# Editing a nanobody against an Enterobacterales glucosyltransferase

This site on an Enterobacterales glucosyltransferase poses a mixed chemical problem. A loop presents proline and aromatic rings, flanked by an acidic loop and an arginine-bearing helix. A binder must cover the greasy rings while accommodating the polar groups around them. All structures here are models, and whether an edit helps, hurts or leaves binding unchanged is computed, not measured.

Target: MRVAFCLYKYFPFGGLQRDFMRIAQTVAARGHQVRVYTQSWEGECPDNFELIRVPVKSRTNHGRNAEYYAWVQHHLRDHPVDSGGWIQ

Starting nanobody: QVQLVESVGGLVQPGDSLRLSCAASGPNFDNYIFAWFRQVPGKEREFVSHIGTRGNTNYADSVEGRFTISRDSAKRTVYLQMNTLAPEDTAAYYCAALDSRTPPTPDYYENFSWGQGTLVTVSS

Numbering is sequential along each chain, not by an antibody scheme. Each variant is built on and compared with the incumbent, the best design so far.

## L98F + P106S

With L98F + P106S, the binder is predicted to bind better. In CDR3, Phe98 lies against the target's Pro12 and Phe13, as leucine did, perhaps offering them a broader face. Ser106 only grazes the target's helix. Nearby contacts also rearrange, so neither edit can take sole credit. Both carry forward.

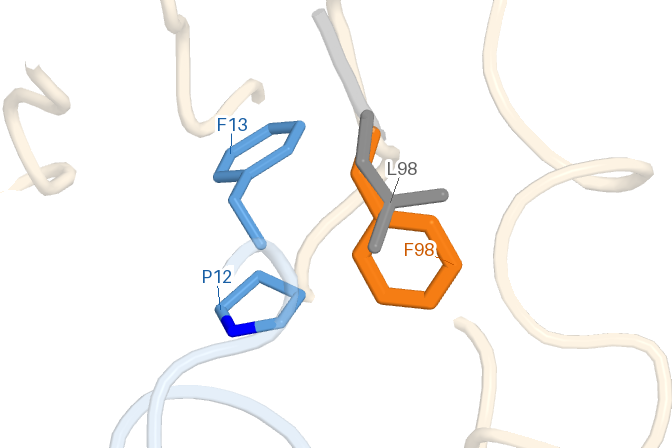
L98F beside target Pro12 and Phe13, with the old side chain gray, the new one orange and target residues blue. Throughout, dashed lines are the polar contacts of just the one model drawn; the description keeps to bonds found in a majority of the models.

## S106E + Y108F

S106E + Y108F is likely a wash. In CDR3, Glu106 gains hydrogen bonds to the target's Thr26 and Arg22 backbone, and binder Asp107 forms a salt bridge with target Arg18. Phe108, lacking a hydroxyl, loses tyrosine's hydrogen bonds to the target backbone from Phe11 to Phe13. Gains and losses may cancel. The incumbent stays.

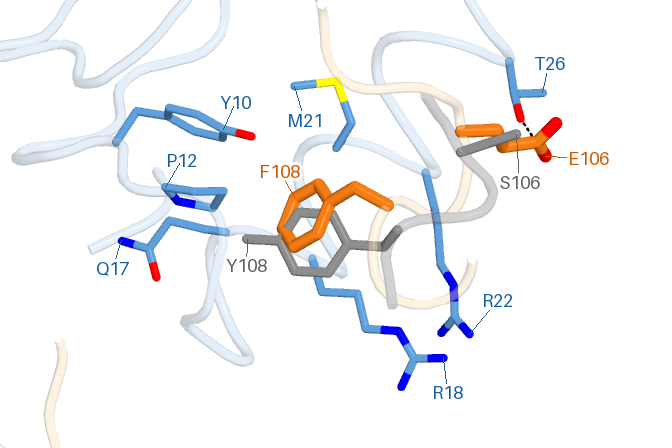
S106E and Y108F with target Tyr10, Pro12, Arg18, Arg22 and Thr26.

## F98G + Y108F

Predicted affinity for the F98G + Y108F variant drops sharply, and no reliable bound structure emerges. Glycine removes the ring covering target Pro12 and Phe13. Since Phe108 was tolerated in another pairing, Gly98 is the likelier culprit, though it is not tested alone.

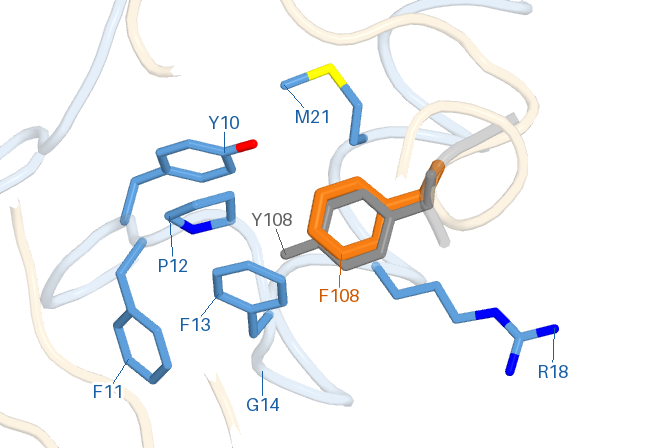
Y108F with target Tyr10, Phe11, Pro12, Phe13 and Arg18.

## G52P

As for G52P, modelled binding ends up worse, with the pose uncertain. The backbone of Gly52, in CDR2, hydrogen-bonds to target Glu42. Proline has no amide hydrogen to donate and restricts backbone shape, either of which could disrupt that bond.

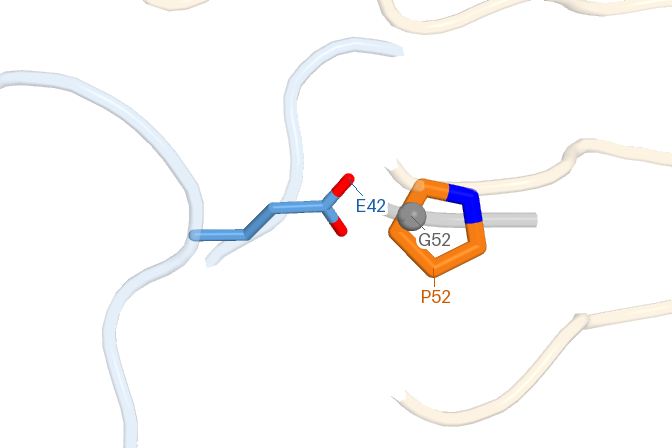
G52P near target Glu42.

## Y109R

Y109R likely makes little difference. In CDR3, Tyr109 rests on target Arg18 and hydrogen-bonds to the Phe13 backbone. Arginine keeps the packing but loses the bond and brings like charges together, while binder Tyr108 sheds some contacts. These changes do not explain the unchanged prediction. Tyrosine stays.

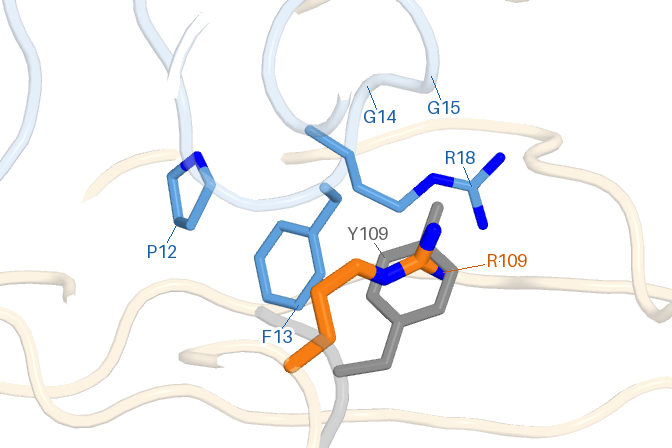
Y109R with target Pro12, Phe13 and Arg18.

## G52R + R101K

Predicted affinity for G52R + R101K falls steeply, leaving no trustworthy pose. Arg101, in CDR3, only brushed target Glu44, and lysine preserves its charge. Suspicion falls more on Arg52, which may not fit where glycine approaches target Glu42, despite the complementary charge.

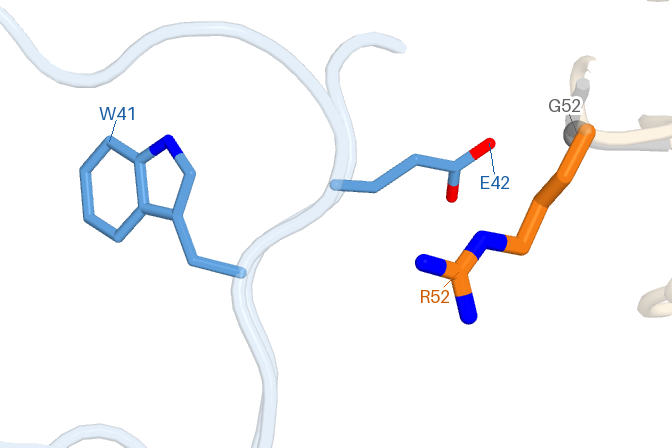
G52R near target Trp41 and Glu42.

## I33L + F98L

With I33L + F98L, the binder is expected to bind about as well as before. Both leucines still cover target Pro12 and Phe13, which may be what matters most. Leu33, in CDR1, no longer reaches target Glu42, and binder His50 and Asn58 lose their hydrogen bonds to Glu42 and Lys9, respectively. Neither edit is adopted here.

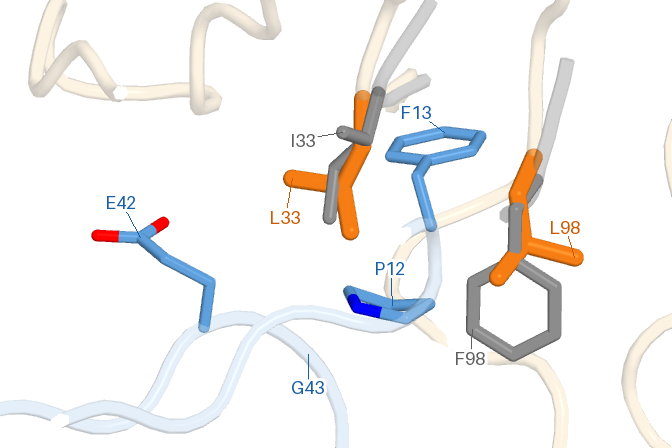
I33L and F98L with target Pro12, Phe13 and Glu42.

## H50R

H50R is likely a major setback, with no dependable model of the complex. His50, in CDR2, sits against target Phe11 and Phe13 and hydrogen-bonds to Glu42. Arginine could in principle pair with that glutamate, but it may be too long and too charged to lie beside the rings.

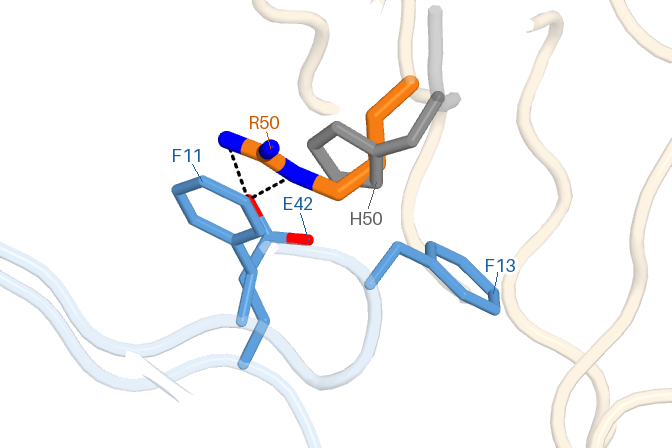
H50R with target Phe11, Phe13 and Glu42.

## G52Y + F98M

Predicted affinity for G52Y + F98M goes far down, and the pose is unresolved. Tyrosine adds bulk beside target Glu42, while methionine replaces the ring on Pro12 and Phe13 with a flexible chain. The effects cannot be separated, but every variant that replaces Gly52 fares poorly.

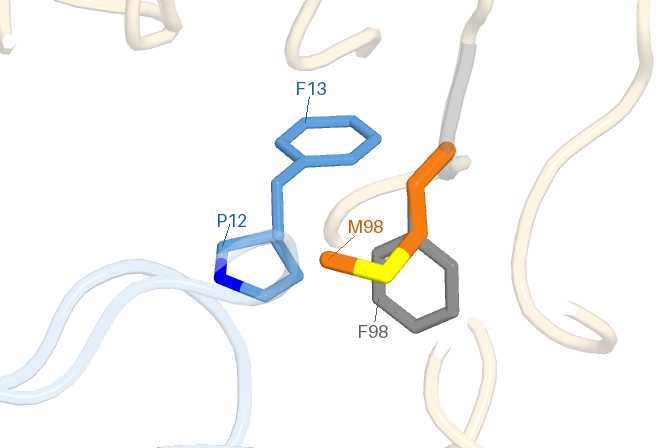
F98M, overlaid on the incumbent's pose, with target Pro12 and Phe13.

## S100M + F112L

As for S100M + F112L, computed binding ends up much worse, without a credible pose. In the incumbent's CDR3, Ser100 makes a backbone hydrogen bond with target Glu44, and Phe112 lies on Pro12 and Phe13. Methionine might crowd the former contact, or leucine might underfill the latter.

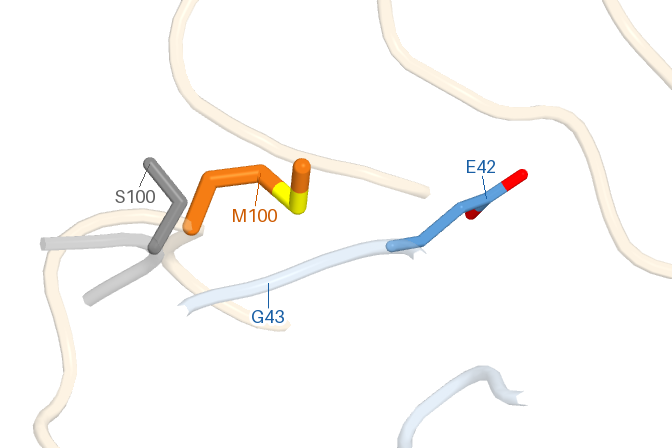
S100M near target Glu42 and Gly43.

## I33L + F112Y

I33L + F112Y is likely an improvement. Tyr112 keeps a ring on target Phe13 and gains a hydrogen bond to the Pro12 backbone, while Leu33 covers both residues. Binder His50, Asn58 and Tyr108 lose hydrogen bonds. The new hydroxyl plausibly helps, but its effect is not isolated. Both edits enter the incumbent.

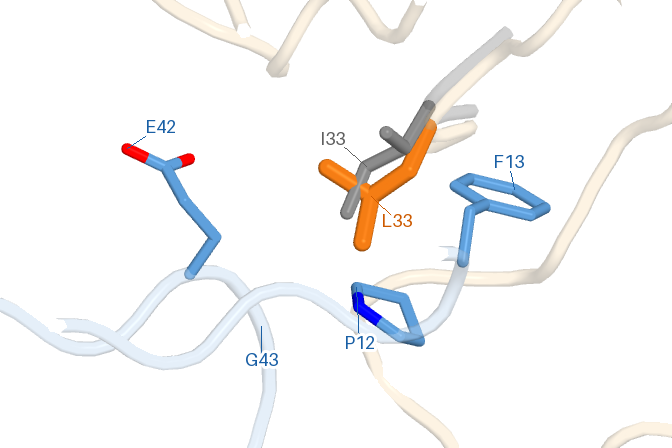
I33L with target Pro12, Phe13 and Glu42.

## Y108W

Predicted affinity for the Y108W variant goes down markedly. Tyr108 hydrogen-bonds to the target's Pro12 backbone and nestles among Pro12, Arg18 and Met21. Tryptophan retains only the Arg18 contact, suggesting that its larger ring fits poorly between loop and helix.

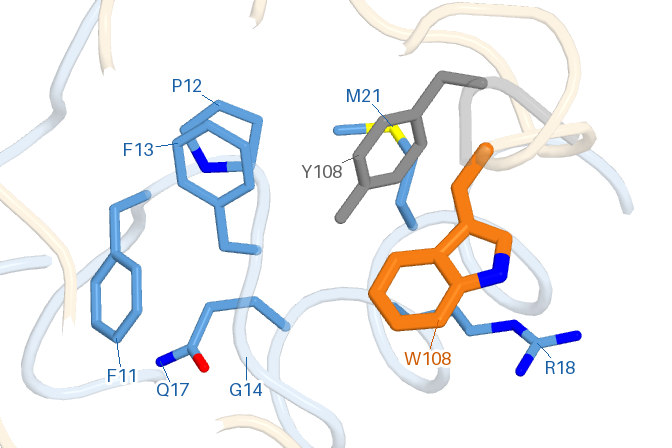
Y108W with target Pro12, Phe13, Arg18 and Met21.

## S106P + Y112F

With S106P + Y112F, the binder is predicted to bind worse. Both edits restore starting residues. Proline touches target Gln25 as serine did, whereas Phe112 keeps ring packing but loses the hydrogen bond to Pro12. This supports a role for the hydroxyl, although proline could also contribute by stiffening CDR3.

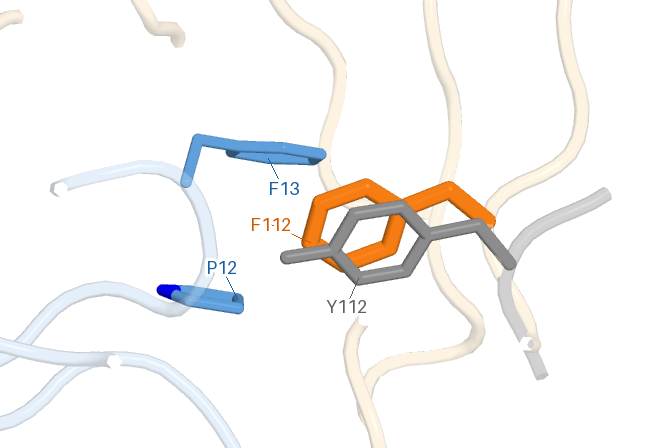
Y112F with target Pro12 and Phe13.

## H50S

H50S is likely a gain. Serine still touches target Phe13 but gives up Phe11, and binder Asn58 now hydrogen-bonds to target Lys9 and Glu42. A smaller residue may let CDR2 settle closer, which would also fit the poor result with arginine. Ser50 joins the incumbent.

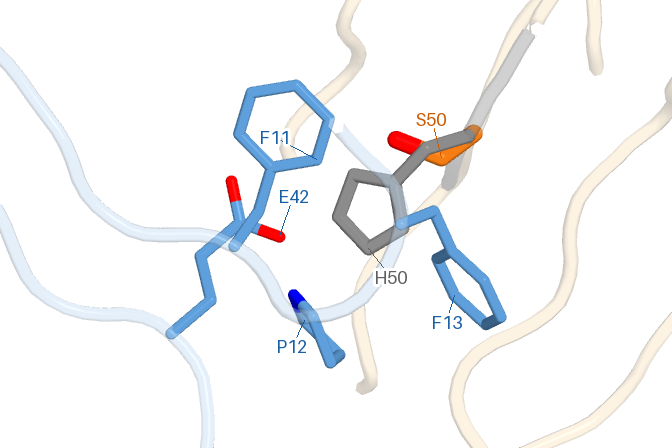
H50S with target Phe11, Phe13 and Glu42.

## T105L

Predicted affinity for the T105L variant goes down. At this CDR3 position, both threonine and leucine merely skim target Met21 and Gln25, so the contacts offer no explanation. Threonine stays.

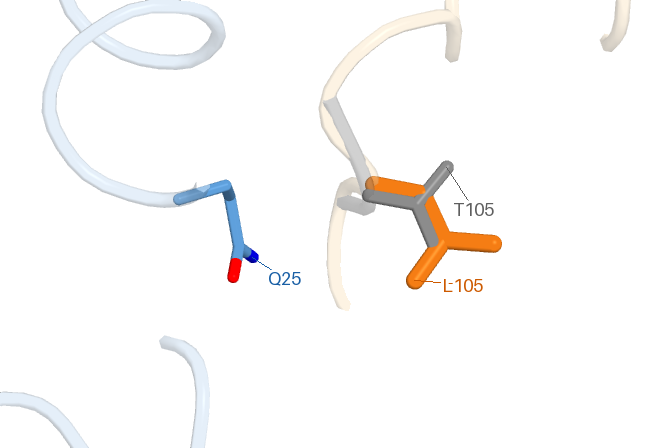
T105L near target Gln25.

## F34L + Y108W

As for F34L + Y108W, modelled binding ends up far worse. Residue 34, in CDR1, hardly meets target Phe13 before or after. Trp108 this time keeps contact with target Pro12, Arg18 and Met21, but loses tyrosine's hydrogen bonds to Tyr10 and the Pro12 backbone.

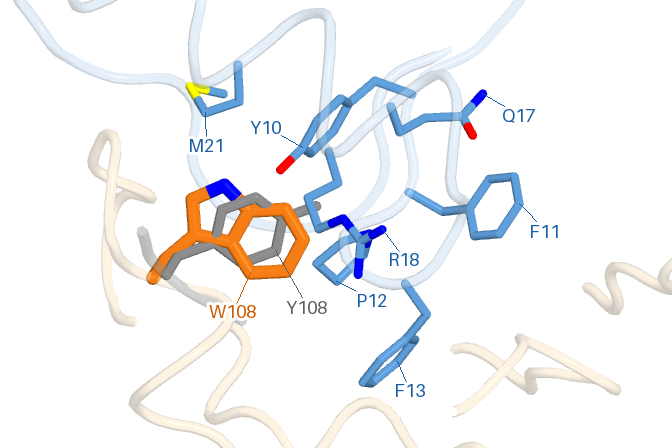
Y108W with target Tyr10, Pro12, Arg18 and Met21.

## F34L

F34L alone is likely neutral, consistent with its marginal contact with target Phe13. That points to Trp108 as the source of the preceding predicted loss. The incumbent is retained.

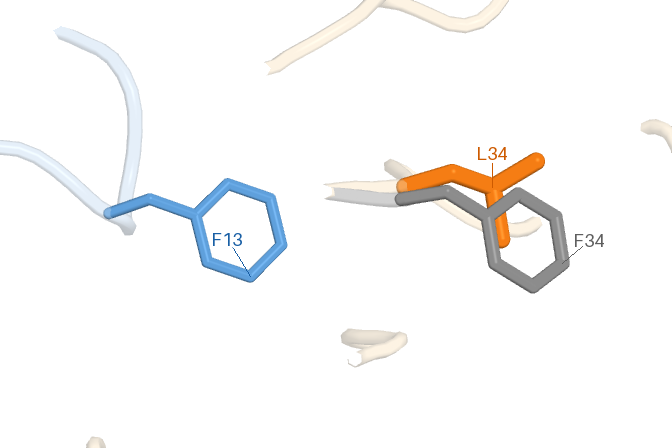
F34L near target Phe13.

## The resulting design

The best design carries I33L + H50S + L98F + P106S + F112Y. It is predicted to bind far better than the starting nanobody, with moderate confidence in the modelled interface.

Final nanobody: QVQLVESVGGLVQPGDSLRLSCAASGPNFDNYLFAWFRQVPGKEREFVSSIGTRGNTNYADSVEGRFTISRDSAKRTVYLQMNTLAPEDTAAYYCAAFDSRTPPTSDYYENYSWGQGTLVTVSS

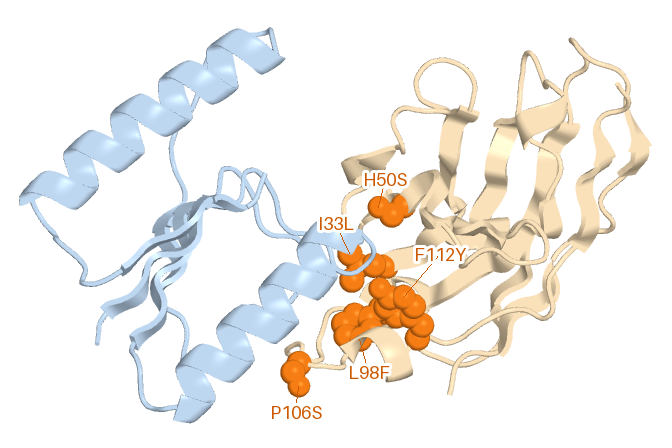
The final complex, with the target pale blue, the binder pale orange and side chains that differ from the start as orange spheres.

## What this target wants

The predictions favor a hydrophobic cradle around target Pro12 and Phe13. Binder Leu33 and Phe98 touch both, while Ala35 and framework Phe37 and Phe47 enclose Phe13. Position 98 appears to need nonpolar bulk, with leucine also serviceable.

They also favor tyrosines at binder positions 108 and 112, each combining ring packing with a hydrogen bond to the target's Pro12 backbone. In CDR2, they favor a small residue at 50 and glycine at 52, with Asn58 bridging target Lys9 and Glu42. Binder Ser100 and Pro103 meet the acidic loop, while Pro104, Ser106 and Tyr109 meet the helix.

The models argue against tryptophan at 108, arginine at 50, replacing Gly52 and leucine at 105. Paired edits also cast doubt on glycine at 98, methionine at 100 and leucine at 112. No variant that adds a charge improves predicted binding, even when it sits near an opposite charge on the target.